Client: Which surface of the target does this binder cover?

Consultant: It lies along an exposed strand and its neighbouring helices, and reaches across to a second patch of strands and loops rich in basic residues. The target is a YgjP-like metallopeptidase domain-containing protein from Kangiella.

Client: Here is the target sequence: MKQEGINNLNSFDYEVVRSDRKTLSIEVHHQKVKVRAPQKAPDDWIENFVYQKAQWIARKLVEQAEKNESRIKLQTGEEVSFMGRQRVLEVTQGASKIQLSDNELLIRTKELTHESMAKQLDRWLLNQAKELLPQKVQSWAEVMGLQKKLTGVRFRKTKTQWGHCTRQGMVQLNQLILLTPMFVIDYLIIHELSHLKHLNHSKRFWALVEKYCPDYQKAEVWLKQYGHSVWY

And the starting 73-residue minibinder: MLEVMKKVAGMTVDEIHKFLDTLDIDHMDNVLDEDEDGEITELEVQLFFKDGTEREFFYSKEEDGEWDVDEIE

Backbone model:
Amino acid sequence: MKQEGINNLNSFDYEVVRSDRKTLSIEVHHQKVKVRAPQKAPDDWIENFVYQKAQWIARKLVEQAEKNESRIKLQTGEEVSFMGRQRVLEVTQGASKIQLSDNELLIRTKELTHESMAKQLDRWLLNQAKELLPQKVQSWAEVMGLQKKLTGVRFRKTKTQWGHCTRQGMVQLNQLILLTPMFVIDYLIIHELSHLKHLNHSKRFWALVEKYCPDYQKAEVWLKQYGHSVWY
Amino acid sequence: MLEVMKKVAGMTVDEIHKFLDTLDIDHMDNVLDEDEDGEITELEVQLFFKDGTEREFFYSKEEDGEWDVDEIE
Repeated sequence: MKQEGINNLNSFDYEVVRSDRKTLSIEVHHQKVKVRAPQKAPDDWIENFVYQKAQWIARKLVEQAEKNESRIKLQTGEEVSFMGRQRVLEVTQGASKIQLSDNELLIRTKELTHESMAKQLDRWLLNQAKELLPQKVQSWAEVMGLQKKLTGVRFRKTKTQWGHCTRQGMVQLNQLILLTPMFVIDYLIIHELSHLKHLNHSKRFWALVEKYCPDYQKAEVWLKQYGHSVWY
Repeated sequence: MLEVMKKVAGMTVDEIHKFLDTLDIDHMDNVLDEDEDGEITELEVQLFFKDGTEREFFYSKEEDGEWDVDEIE
């Protein structure tokens, strides 16, 4: 049976799925909310659970809705950022090659389909991230006095995260950050490095971020408004 | 705990969720995302324990089809 979750800021629909399980679970997927519940869970228990989680649910739903905005079309003439500098895409047919120049990003592929070009670009961006970003991360770690806590830098294209820091001190970054403005790249690096000292988003965490990135809120606004524009 | 959370090799998302339910937790919150084919490839899982502690894990499916997991902030 479909239900509605309501708080003073937002309302949303949710589906209750009962099964052989011990615990309640909230799942946010594809802008839909599902509550997985034990077979005999009382309705009041589920309703109270959703009520207490309503703010978290609403935030995640907004985040997922924002991901549905426009993407890079991978067509000749389209502008893309790389390391904070704009280039114009040049797409041509031929033996596979991606080449960066001062004003252009050339994508040459045997098939001029979006999927083929995206696959080429995925591989190229990963290689570029591995070549360019570790030095930038290390440099910020040294400036911040965190170099001893940093155990490594790793790259992965994920849909849900710009990056994270593991409890072991590994910083993972989404290589798509290469397509964001330089101040956003710096913010994301400083943000993840700050987790080496403060695991949660406490006042101390944000004070550390602000110390090295005084305008970090500008980067957060940019990511909220335009972050999806770097996907292709 | 991280070693236990890595015991998801070859599992489907439903099997991962069933495994997570076997942990002695109070509840969990999940955010999922999928690839172009509709297959779930990312899970951000926050586990809430009965003593009030919380731990967060990020599962992602690698190109070889295996799940990788990190404990995160």

What are the comparisons based on?

Consultant: All structures and outcomes are computed, with no experimental confirmation. Each round is compared with the baseline, the best design so far.

Client: What does M28E, in the binder's first strand, do to the strength of the complex?

Consultant: It is predicted to weaken it greatly. M28 pairs its backbone with target L24 and I26 and rests against S25. With glutamate there is no reliable bound arrangement, so poor tolerance of charge here is only an inference.

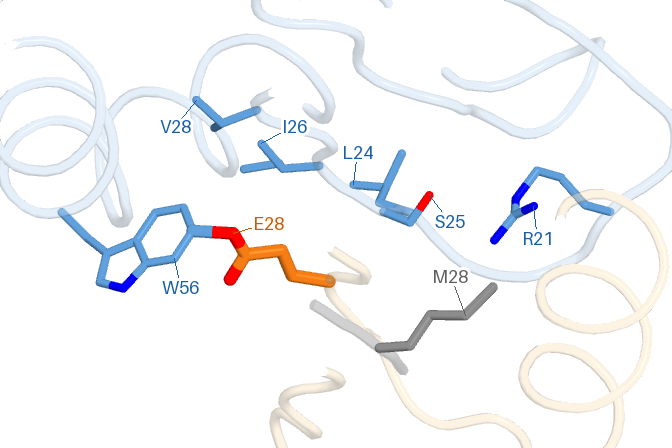
M28E near target L24, S25 and I26, with the old side chain gray, the new one orange and target residues blue. Dashes in these pictures mark polar contacts in a single prediction; the text follows the consensus of the predictions, so the two can differ.

Client: Is binding lower or higher after I72V, in the binder's tail?

Consultant: Neither; predicted binding is essentially the same. Both side chains touch target H164, suggesting that isoleucine's extra carbon adds little. I72 stays.

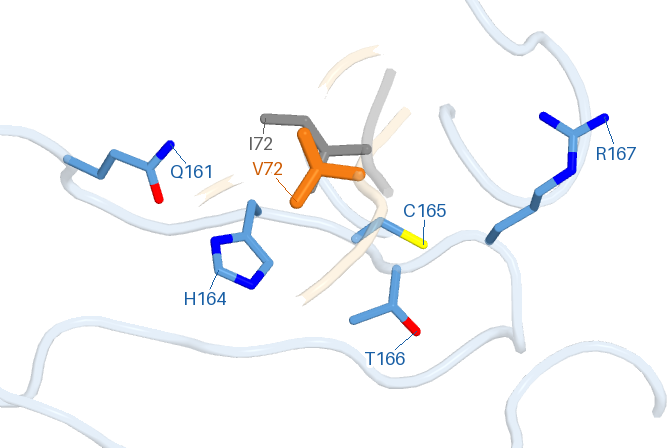
I72V beside target H164, C165 and T166.

Client: Does E73L, at the binder's C-terminus, damage binding?

Consultant: It doesn't; modelled binding improves. Leucine keeps glutamate's contacts with target H195 and L199, adds T166 and R167, and forms a backbone hydrogen bond with C165. A nonpolar side chain probably settles better beside L199. E73L joins the baseline.

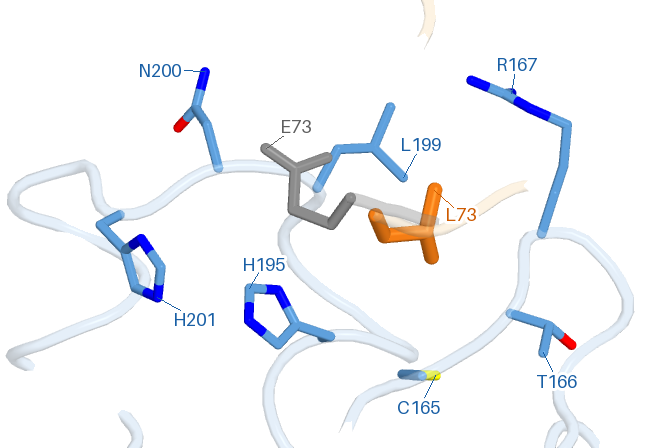
E73L among target C165, T166, R167, H195 and L199.

Client: What does M28Q+L32I+E62N do to the complex?

Consultant: It strengthens it in the prediction, and all three carry forward. Binder Q28 gives up backbone pairing to lie against target I26, K53 and W56. Binder position 32 moves from target E27, V28 and H29 to K67, K159 and T160, suggesting that the first strand slips along its partner. In the third strand, N62 touches target R156 without the former salt bridge. No single substitution can take the credit.

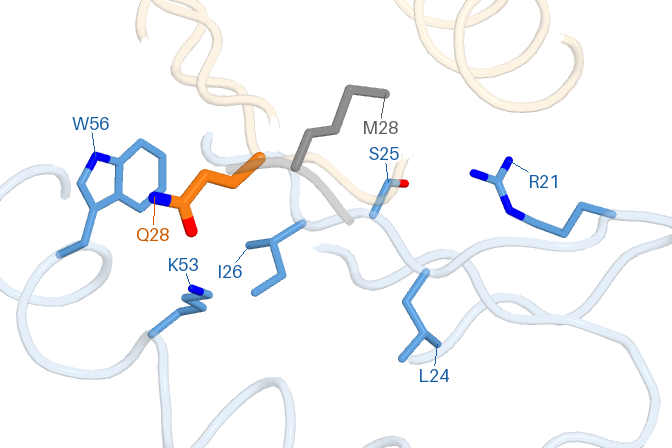
M28Q near target I26, K53 and W56.

Client: Is binding lower or higher after the reversal Q28M?

Consultant: Neither, by the prediction, so Q28 stays. Methionine regains contact with target S25 and backbone pairing with I26, while binder H27 loses its pairing with target L24. Glutamine alone therefore seems unlikely to explain the previous gain.

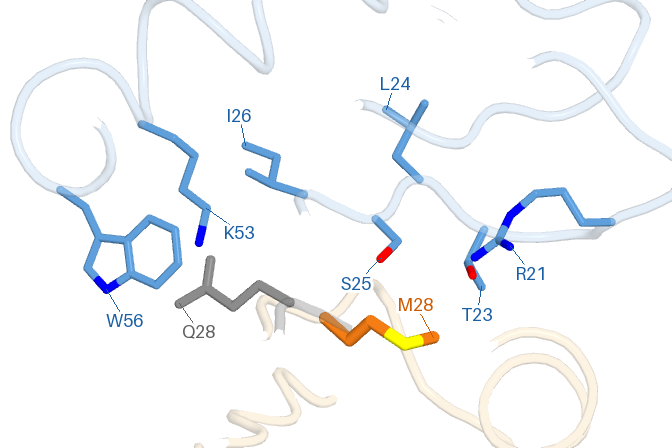
Q28M near target L24, S25 and I26.

Client: Does D29L, in the first strand, harm binding?

Consultant: No; predicted binding improves greatly, and L29 enters the baseline. Both residues pair with the backbone of target I26 and V28, but aspartate also sits against target E27. Removing that clash of negative charges plausibly helps, and binder H17 gains a hydrogen bond to the same glutamate.

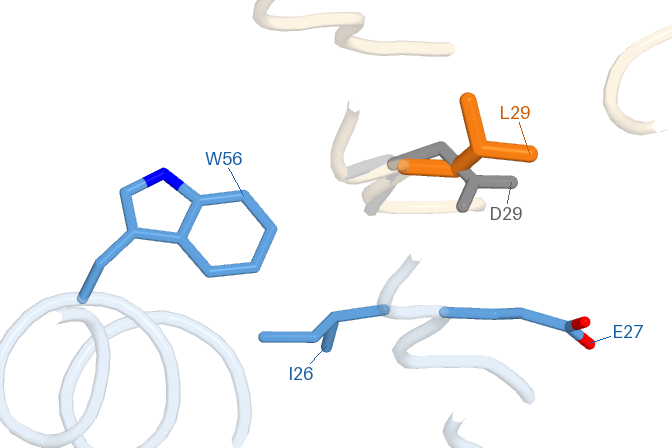
D29L beside target I26, E27 and W56.

Client: How does D26L+L29A+L73A affect the strength of the complex?

Consultant: It is expected to weaken it. Binder loop residue 26 trades a hydrogen bond to target L24 for added contact with T23 and F49. Both alanines preserve backbone pairing, but A73 no longer reaches target R167, H195 or L199. That lost packing is a plausible cause, though it isn't isolated.

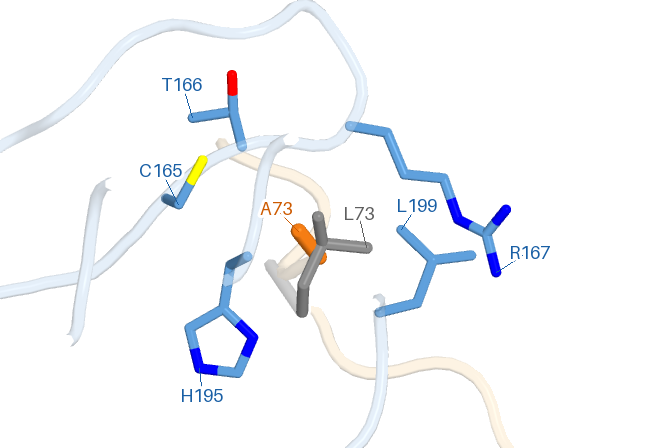
L73A near target C165, R167, H195 and L199.

Client: Is binding lower or higher with D14E+D26F+N30L?

Consultant: Much lower, as modelled. In the binder's second helix, E14 keeps the salt bridge to target R36. F26 reaches target W45 and F49 but loses the hydrogen bond to L24. L30 still lies against target W56 and K60 but cannot hydrogen-bond to Q64. Extra nonpolar contact may not repay the lost polar bonds, though the blame can't be divided.

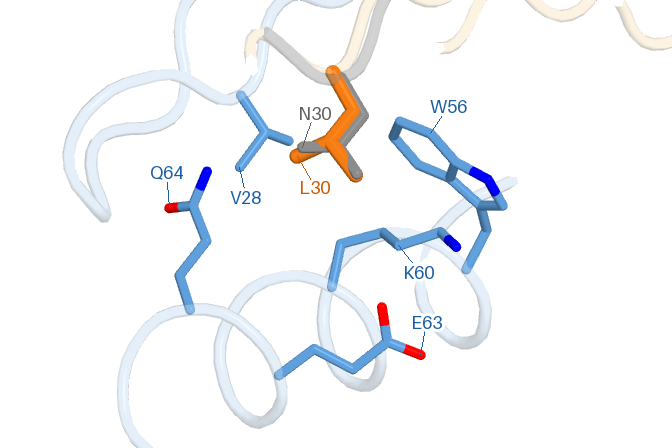
N30L among target V28, W56, K60 and Q64.

Client: Does V13I+E34D+D70F damage binding?

Consultant: It does; computed binding suffers badly. Binder I13 adds contact with target H29, and D34 retains hydrogen bonds to target H29 and H30. In the fourth strand, F70 still touches target H164 but loses aspartate's hydrogen bond to it and the salt bridge to R154. That makes D70F the likeliest culprit, without proving it.

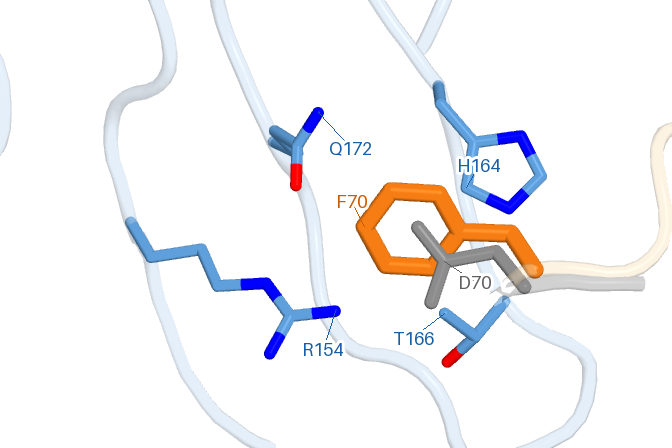
D70F beside target R154, H164 and T166.

Client: What does D14R do to the complex?

Consultant: Nothing notable to its predicted strength. The salt bridge to target R36 disappears and arginine finds no lasting partner, so that bridge appears dispensable. The baseline keeps D14.

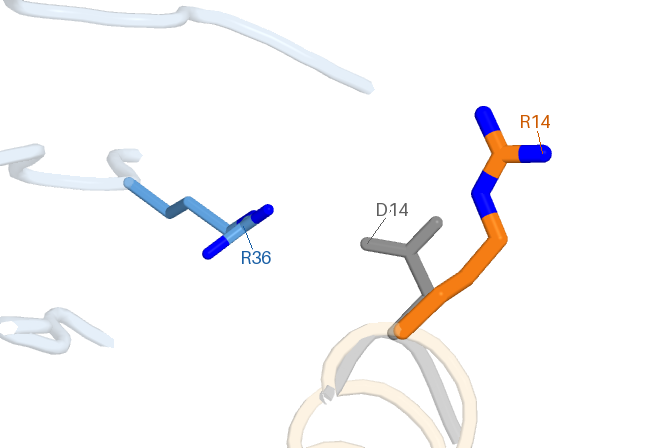
D14R near target R36.

Client: Is binding lower or higher after F58T, in the third strand?

Consultant: Far lower in the prediction. Phenylalanine spans target T158, Q161 and H164, whereas threonine only grazes the latter two. Binder L73 also loses its backbone bond to target C165. The large ring probably fills space that threonine cannot.

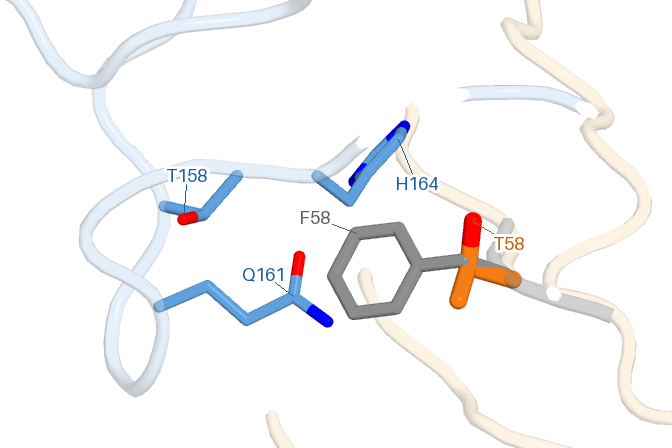
F58T beside target T158, Q161 and H164.

Client: Does E34L, in the first strand, hurt binding?

Consultant: It does; predicted binding suffers. Glutamate hydrogen-bonds to target H29 and H30, while leucine hardly reaches either. These histidines seem to prefer a polar partner.

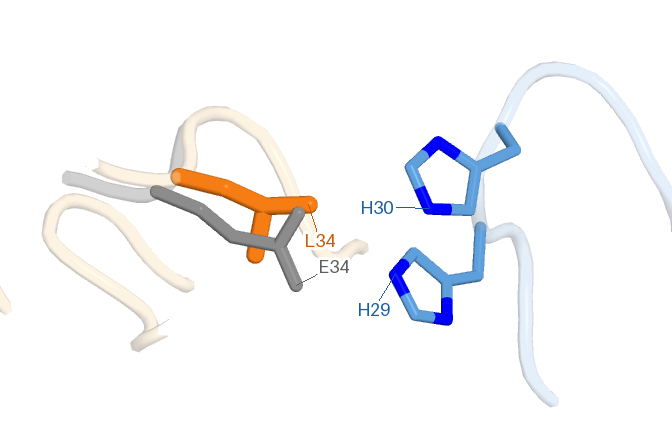
E34L beside target H29 and H30.

Client: What does D68W, in the fourth strand, do to the strength of the complex?

Consultant: Nothing notable is predicted. Salt bridges to target R154 and R156 give way to packing across R154, F155, R156 and Q172. The broad ring may compensate for the lost charge pairing. D68 stays.

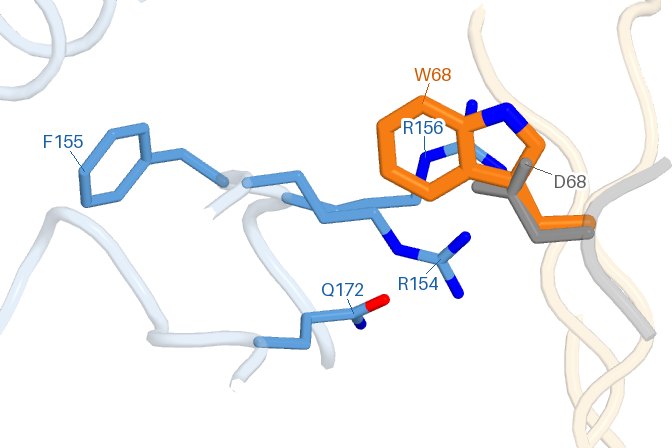
D68W near target R154, F155, R156 and Q172.

Client: Is binding lower or higher after N30E?

Consultant: Lower, as computed. Glutamate keeps the hydrogen bond to target Q64 and gains a salt bridge to K60, but it approaches the target's negative E63. Binder D33 also loses its bridge to target K67. Those costs may outweigh the new pairing.

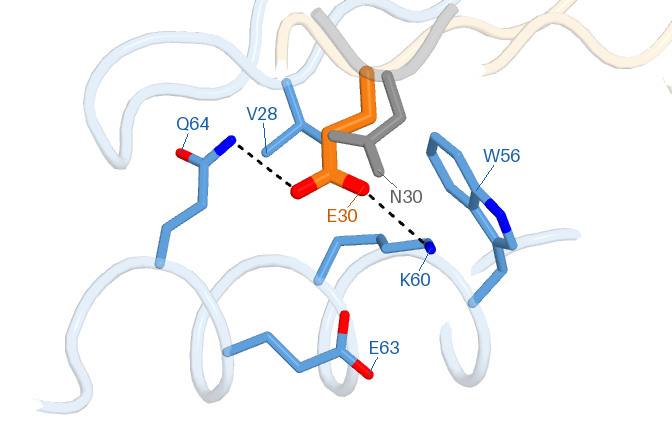
N30E among target W56, K60, E63 and Q64.

Client: Does D70Q damage binding?

Consultant: Yes, modelled binding weakens. Glutamine touches target R154 and T166 but lacks the salt bridge to R154 and the hydrogen bond to H164. Binder D68 also loses its bridge to target R156. Together with the phenylalanine variant, this suggests a need for aspartate's short, charged side chain.

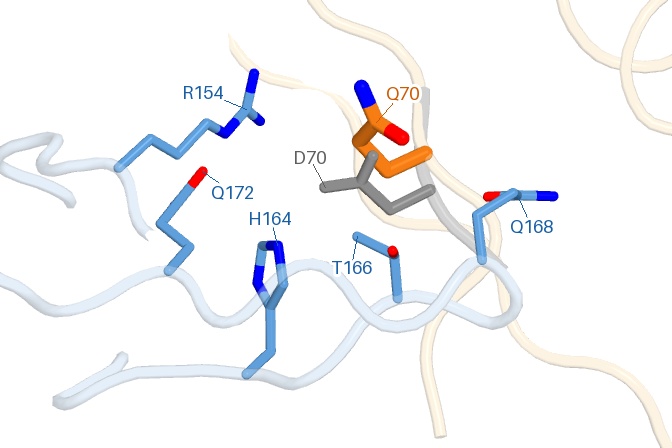
D70Q beside target R154, H164 and T166.

Client: What does H17E+H27G+N30K do to the complex?

Consultant: It is predicted to weaken it sharply, and the binder shifts position. Binder residue 17 exchanges hydrogen bonds to target S25, E27 and R36 for a salt bridge to R21. G27 loses backbone pairing with target L24 and I26, perhaps because glycine loosens the strand. K30 loses asparagine's hold on target W56, K60 and Q64. The three effects can't be separated.

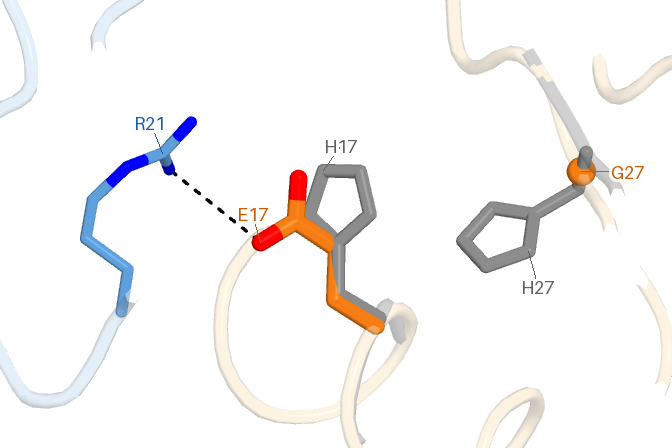
H17E+H27G near target R21, with the old binder laid onto the new pose.

Client: Which design is best overall?

Consultant: The one carrying M28Q+D29L+L32I+E62N+E73L, which is predicted to bind far better than the start: MLEVMKKVAGMTVDEIHKFLDTLDIDHQLNVIDEDEDGEITELEVQLFFKDGTEREFFYSKNEDGEWDVDEIL

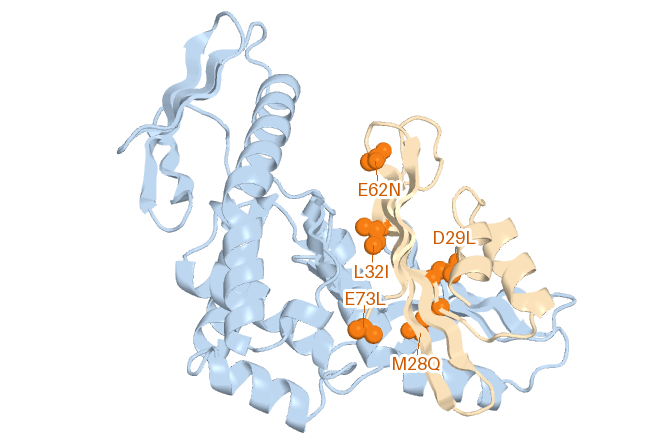
The whole final complex, with the target pale blue, the binder pale orange and side chains that differ from the start as orange spheres.

Client: What does this target want from a binder?

Consultant: The predictions favor a binder strand whose positions 27, 29 and 31 pair with the backbone of target L24, I26 and V28, with leucine rather than an acid at 29, near target E27. Along that strand they favor neutral, polar asparagine at 30 and a hydrogen-bonding carboxylate at 34 for target H29 and H30.

On the second patch, they favor a large aromatic at binder position 58, aspartate at 70 for target R154 and H164, and leucine at 73 to reach target H195 and L199. Binder positions 14, 68 and 72 tolerate the alternatives tried singly.

They argue against acids at binder positions 28 to 30, shrinking F58, and giving up the polar bonds of E34 or D70. A salt bridge is worth judging by its surroundings, since some appear dispensable and a new one can bring a like charge too close.